User: The target is a UspA domain-containing protein from Halobacteria: MYTVLVAIDDDRERALEQAEAIADLPGRDEVEAILFHNFEDNPEGASVNQVAAVRRAREKLEDAGVTVQLAEGSGESTESILDAADDHDVDAVCVAARKRTPAGKVLFGSVTQGVILSSSRPVIVCGEA

The starting antibody Fv, numbered sequentially along each chain, is: VH: QVQLQQSGPRLVRPSQTLSLTCAISGDSITNSKYAWSWIRQSPSRGLEWLGRTLYLEEWFNDYAVSVKSRITVNPDTSRNQFTLQLNSVTPEDTALYYCARGVYIGYVEYFDYWGQGTLVTVSS VL: QSALTQPASVSGSPGQSITISCTGTSSDVRLINRVTWYQQHPDKAPKVLLYYVNKRLSGVSSRFSGSKSGNTASLTISGLQAEDQADYHCSSRLNVLEVVFGGGTKLTVL

Folding the sequences together gives this model.
Amino acid sequence: MYTVLVAIDDDRERALEQAEAIADLPGRDEVEAILFHNFEDNPEGASVNQVAAVRRAREKLEDAGVTVQLAEGSGESTESILDAADDHDVDAVCVAARKRTPAGKVLFGSVTQGVILSSSRPVIVCGEA
Amino acid sequence: QVQLQQSGPRLVRPSQTLSLTCAISGDSITNSKYAWSWIRQSPSRGLEWLGRTLYLEEWFNDYAVSVKSRITVNPDTSRNQFTLQLNSVTPEDTALYYCARGVYIGYVEYFDYWGQGTLVTVSS
Amino acid sequence: QSALTQPASVSGSPGQSITISCTGTSSDVRLINRVTWYQQHPDKAPKVLLYYVNKRLSGVSSRFSGSKSGNTASLTISGLQAEDQADYHCSSRLNVLEVVFGGGTKLTVL
Repeated sequence: MYTVLVAIDDDRERALEQAEAIADLPGRDEVEAILFHNFEDNPEGASVNQVAAVRRAREKLEDAGVTVQLAEGSGESTESILDAADDHDVDAVCVAARKRTPAGKVLFGSVTQGVILSSSRPVIVCGEA
Repeated sequence: QVQLQQSGPRLVRPSQTLSLTCAISGDSITNSKYAWSWIRQSPSRGLEWLGRTLYLEEWFNDYAVSVKSRITVNPDTSRNQFTLQLNSVTPEDTALYYCARGVYIGYVEYFDYWGQGTLVTVSS
Repeated sequence: QSALTQPASVSGSPGQSITISCTGTSSDVRLINRVTWYQQHPDKAPKVLLYYVNKRLSGVSSRFSGSKSGNTASLTISGLQAEDQADYHCSSRLNVLEVVFGGGTKLTVL
């Protein structure tokens, strides 16, 4: 199994784009996706099962035959994502590109940029089509 | 205090649809903190989780693989209730049916409030 | 069969300690790390005792404790009392969303 940690925030559209990118991979029946959501506040009572964006991404991936796991973290998002990647010993980390400017440039949020700059693993950046 | 009150027929003929209702008082079915499940119990299979509905700015449903092709759980916000529909029943669907409120904590879901139970017999 | 296996019955005398096991049929220990325990008296709905193996719900007696080792979670009832006579169920998560229960254990207090 090739394991990808998919860092999902609260935005359903970005989460679906990440899921579609993973679902479109050749050999997707050999891919395991770990859908990871970070709760920046204390995680008391919080559950990744209560994040709509994660649930939509899971549905898309499972419909495509991708094996899915859910995971959650707390605290600073960049550190939490990198720690989860280590804890699950993943092969790659998937993050979203947030924006395109009118000139067609892709801008990253601070978390995505932090993951790109600090990851010791391949980073898959899922842009808008 | 949260209470779950069940209603529905106790006898269903084979091949028909089993339909039960769970009315919620003391909480709202749209409370995103909780999920709302159907669980059944029989001597041969013990407790079986069947499915859930929950509201996270839109409705989501999850169903056990064993019944996924035959089950529907429908929320009704105006009546603050949710229903179970199980199609094409056989005598193996004879069981004591419960509705329950699910509480999520991290990777765990536990059921803190349960309905009174409805014994449904599937027989000619 | 269920992904969680429990003994069909256990028995003990008042004042003793007894243990009820819940063993996963898969080598994935996450199933056991997420175990919840329920007590069910005759003609009543189950009542949650513990979640996450050993975290006790408010109002549950400290005589009920949980532990795990390898692919087995355990419910221990110390100072056994007549009212502890009931069925006990473990539950966990079969996959990301699906809940699974063990077959249940009947506890008889002699």

All structures and binding effects here are predictions from computer-modelled interfaces, not measurements.

Would VL V96->N hurt how this binder sticks to the target?

Reply: Yes, it's predicted to hurt. This CDR-L3 valine rests against target L70, and with asparagine there is no reliable binding pose. A polar amide may be a poor neighbour for that leucine.

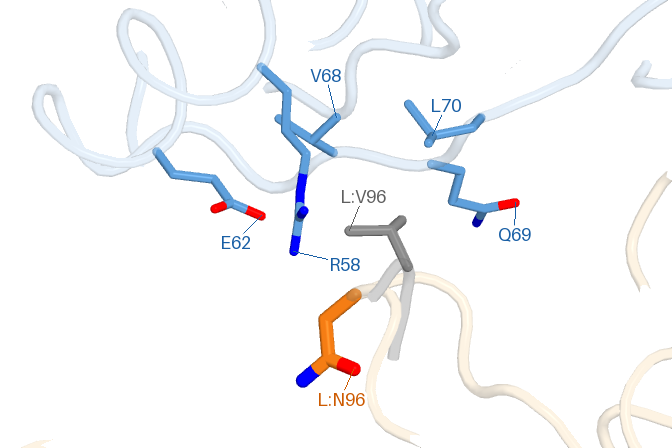
VL V96->N, with the old side chain gray, the new one orange, and target R58, E62, V68, Q69 and L70 blue. Here and below, any dashes link polar atoms that lie close in one sampled model; only those that persist from model to model count as bonds in the text.

User: Does VL R30->S cost us anything in binding?

Reply: No cost; predicted binding holds about level. The CDR-L1 arginine hydrogen-bonds to target Q69, while serine makes no lasting contact, so that bond seems dispensable. With nothing gained, the parent sequence, our best so far, keeps arginine.

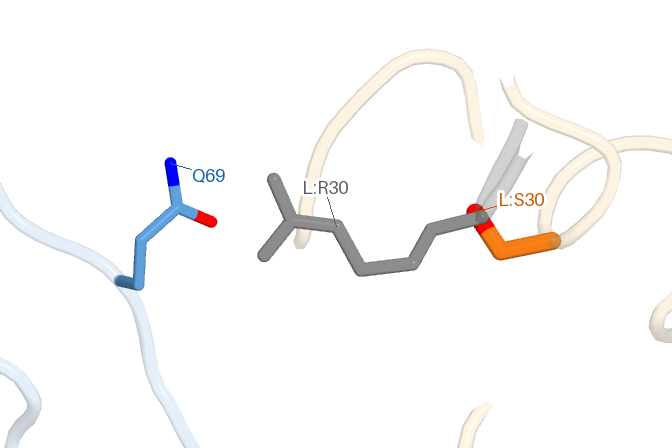
VL R30->S beside target Q69.

User: Statement: VH Y104->N would impair recognition of the target. True?

Reply: True, recognition is predicted to suffer. The CDR-H3 tyrosine lies against target loop residues S47, N49 and Q50, and the asparagine variant cannot be placed with confidence. A short amide probably cannot replace the ring's broad surface.

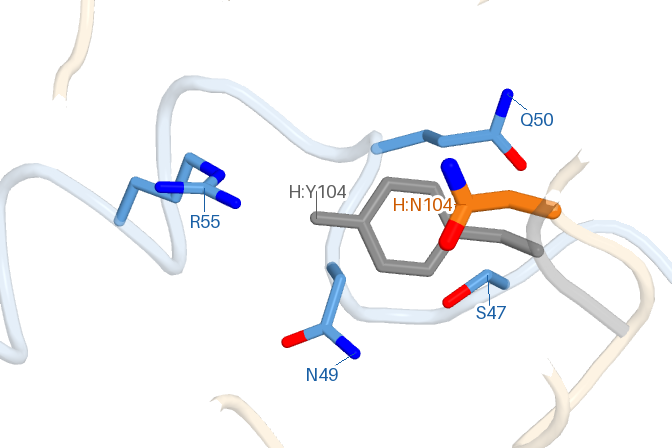
VH Y104->N with target S47, N49, Q50 and R55.

User: Is the VH L56->F variant predicted to improve on the parent sequence?

Reply: No, it's a predicted step backward. This CDR-H2 leucine touches target Q50, and its backbone hydrogen-bonds to target R12. Phenylalanine leaves the pose uncertain, perhaps because its rigid ring needs more room than the site offers.

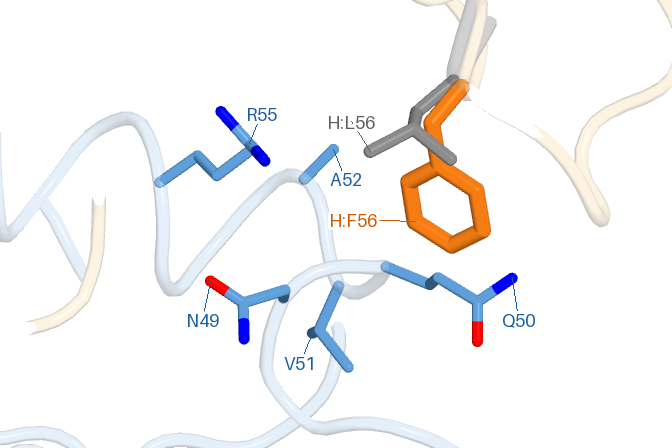
VH L56->F laid onto the parent's pose, near target Q50, A52 and R55.

User: Is VH F60->T likely to hurt the interaction?

Reply: Yes, it's expected to hurt. The CDR-H2 phenylalanine sits against A52, R55 and R56 on a target helix, and no dependable pose emerges with threonine. Arginines offer a ring both flat charged groups and hydrocarbon stems to lie on, which threonine is probably too small to cover.

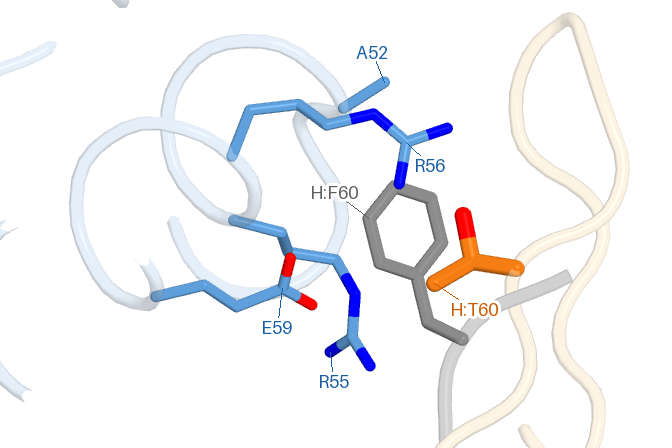
VH F60->T with target A52, R55, R56 and E59.

User: How does VH F60->E alter the way the binder recognises the target?

Reply: Predicted recognition worsens. Glutamate might seem a natural partner for target R55 and R56, but the variant has no well-defined pose. The ring's packing apparently matters more here than an opposite charge.

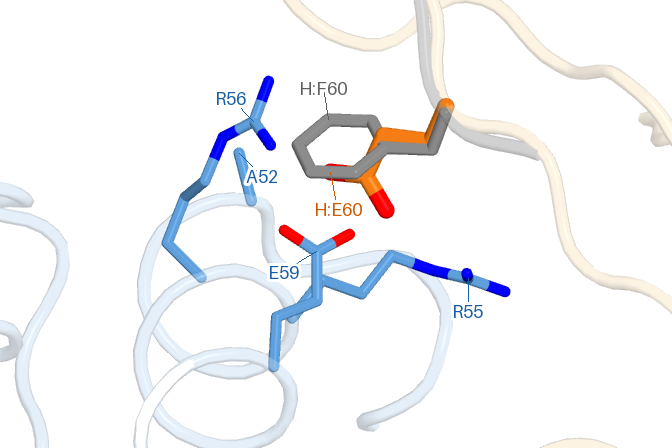
VH F60->E laid onto the parent's pose, with target A52, R55, R56 and E59.

User: Would VH Y104->F hurt how the binder sticks?

Reply: No, it's predicted to help, actually. Phenylalanine covers target S47, N49 and Q50 just as tyrosine does, so the contacts alone don't explain the gain. Possibly the hydroxyl loses contact with water without finding a partner in return. This variant becomes the parent sequence.

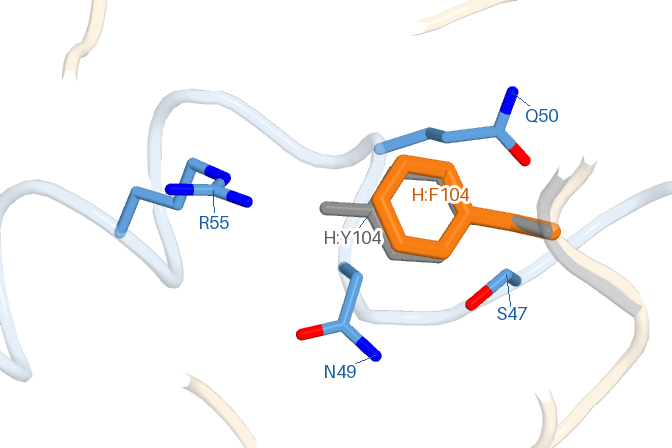
VH Y104->F with target S47, N49, Q50 and R55.

User: Does VH F60->Y cost us anything in binding?

Reply: Yes, a great deal of predicted binding is lost. Phenylalanine fits against target A52, R55 and R56, yet adding just a hydroxyl leaves no trustworthy pose. The ring's tip may have no room or bonding partner for it.

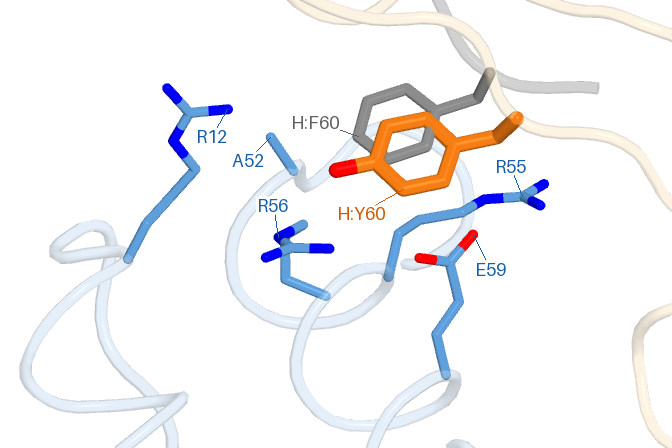
VH F60->Y among target R12, A52, R55, R56 and E59.

User: Statement: VH L56->V would impair recognition. True?

Reply: Not true; recognition is predicted to improve. In the current parent sequence, leucine touches target Q50 and A52, and valine does the same. Nearby, VH E57 gains contact with target A52, and VH F60 with target E59. A smaller side chain may let CDR-H2 settle closer, which also fits phenylalanine's setback here. The swap is carried forward.

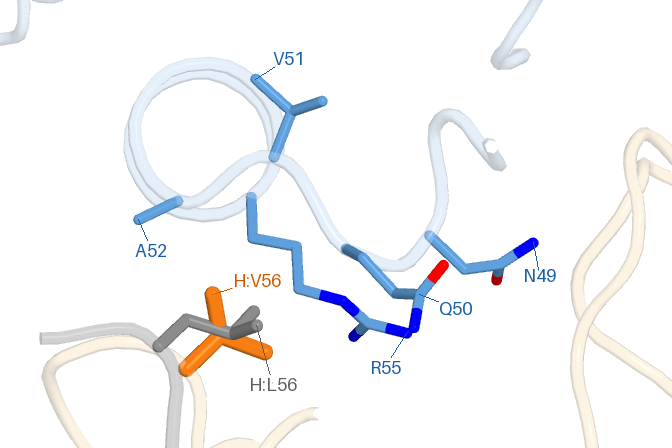
VH L56->V near target Q50, A52 and R55.

User: Is the VL V96->Y variant predicted to be an improvement on the parent sequence?

Reply: No, it's modelled as a step backward. Valine touches target L70 while its backbone hydrogen-bonds to target N49. Tyrosine still meets that leucine and bonds to its backbone, but the link to target N49 disappears. Its bulk may keep CDR-L3 from seating well.

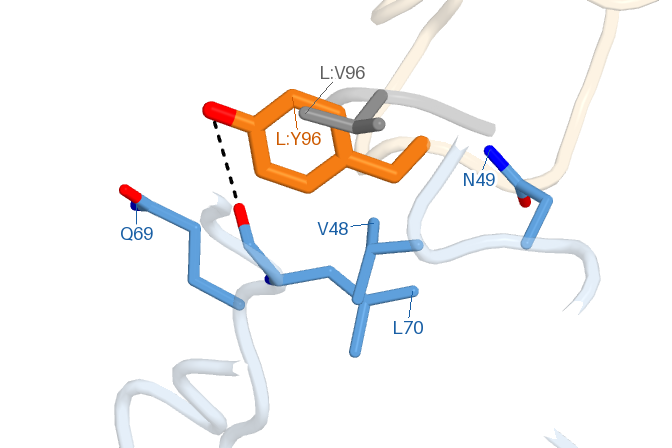
VL V96->Y with target V48, N49, Q69 and L70.

User: Is VH F104->T likely to hurt the interaction?

Reply: Yes, it's predicted to hurt badly. Without the ring against target S47, N49 and Q50, the binder has no convincing placement. As with asparagine, a small polar side chain seems unable to stand in for an aromatic face.

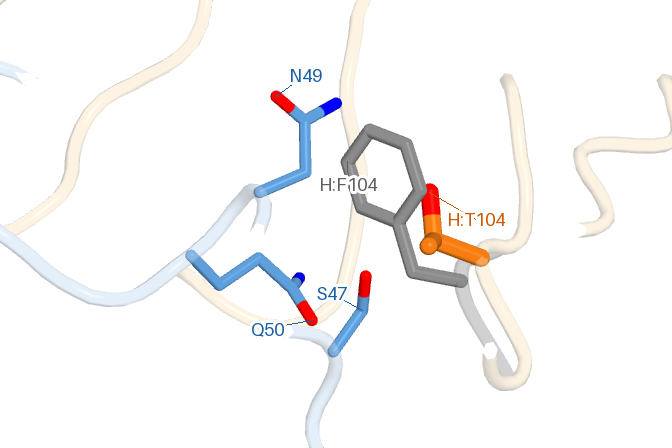
VH F104->T with target S47, N49 and Q50.

User: How does VL V96->G alter recognition of the target?

Reply: Predicted recognition improves. Glycine gives up valine's contact with target L70 but keeps the backbone hydrogen bond to target N49. Elsewhere, salt bridges form from VH E57 to target R56 and from framework residue VH K68 to target E62, although that lysine also approaches the like-charged target R58.

Since asparagine and tyrosine both fare worse than valine, this position seems to reward a close backbone approach more than side-chain contact. Glycine joins the parent sequence.

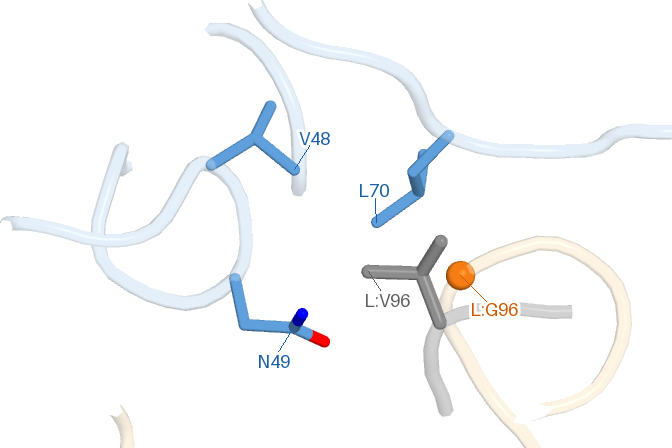
VL V96->G with target V48, N49 and L70.

User: Does VL R30->G cost us anything in binding?

Reply: Yes, predicted binding falls sharply. In this parent sequence, the arginine leans on target H88 and hydrogen-bonds to it, whereas glycine holds no stable contact. VH K68 also loses its salt bridge to target E62, and VH Y107 its contact with target A71. VL R93 trades its bond to target N49 for a hydrogen bond to target S47 and a salt bridge to target E72.

The tolerated serine swap belongs to an earlier parent, where arginine meets target Q69 instead. The arginine may matter more now, or glycine may loosen CDR-L1; these variants don't separate the possibilities.

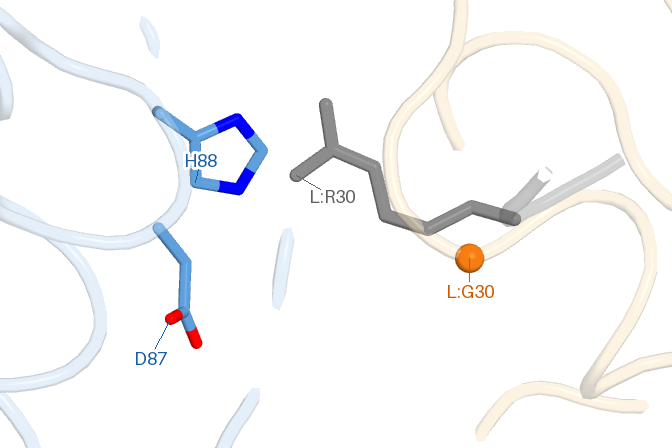
VL R30->G beside target D87 and H88.

User: Statement: VH G106->L would impair recognition. True?

Reply: True, recognition is expected to weaken. The backbone of this CDR-H3 glycine hydrogen-bonds to target G45 and S47, while leucine's bonds to the backbone of target E44 and G45. VH Y107 gains contact with target G45 but leaves target A71, and VL R34 gains a salt bridge to target E72. Meanwhile, VH S32 and K33 in CDR-H1 lose their backbone bonds to target Q50. The added side chain appears to shift the fit, with the new contacts failing to repay those lost.

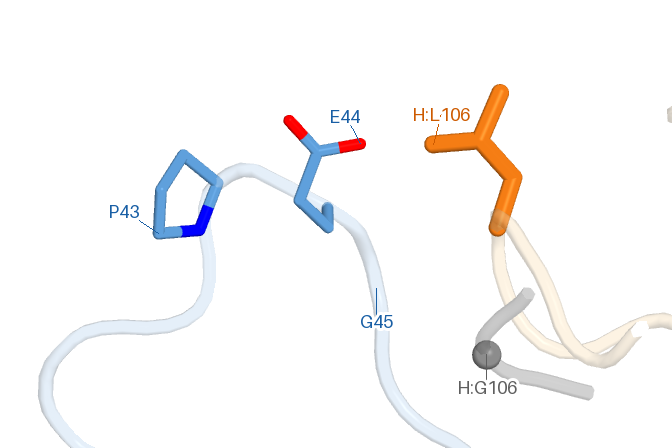
VH G106->L, with the old binder laid onto the new pose, near target P43, E44 and G45.

User: Which design is best overall?

Reply: The variant carrying VH L56->V + VH Y104->F + VL V96->G, which has a confidently modelled interface and is predicted to bind far better than the start.

Its sequence is: VH: QVQLQQSGPRLVRPSQTLSLTCAISGDSITNSKYAWSWIRQSPSRGLEWLGRTLYVEEWFNDYAVSVKSRITVNPDTSRNQFTLQLNSVTPEDTALYYCARGVFIGYVEYFDYWGQGTLVTVSS VL: QSALTQPASVSGSPGQSITISCTGTSSDVRLINRVTWYQQHPDKAPKVLLYYVNKRLSGVSSRFSGSKSGNTASLTISGLQAEDQADYHCSSRLNGLEVVFGGGTKLTVL

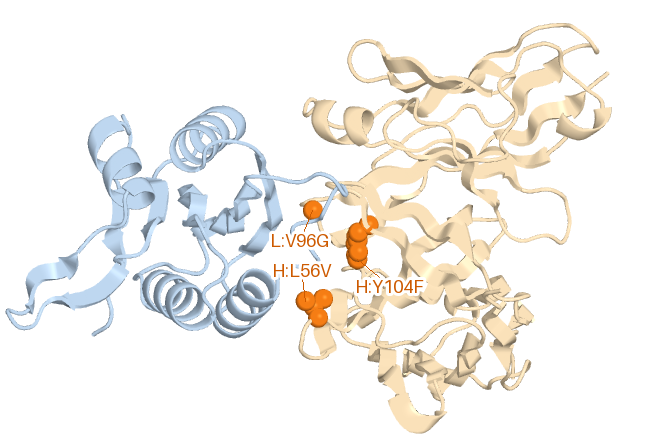
The final complex, with the target pale blue, the binder pale orange, and side chains that differ from the start as orange spheres.

User: What does this target want from a binder?

Reply: The predictions favor phenylalanine at VH 104, against target S47, N49 and Q50, and at VH 60, against target R55, R56 and E59. They favor small residues elsewhere: valine at VH 56 beside target Q50 and A52, and glycine at VL 96 and VH 106, where the backbone makes the hydrogen bonds. Arginine is worth keeping at VL 30, next to target H88.

Around these, VH E57, E58 and D62 form salt bridges with the target's basic patch of R12, R55, R56 and R58, though no swap tests them directly.

The predictions argue against small polar residues or tyrosine at either phenylalanine site, glutamate at VH 60, asparagine at VL 96, glycine at VL 30, and added bulk at VH 56, VH 106 or VL 96.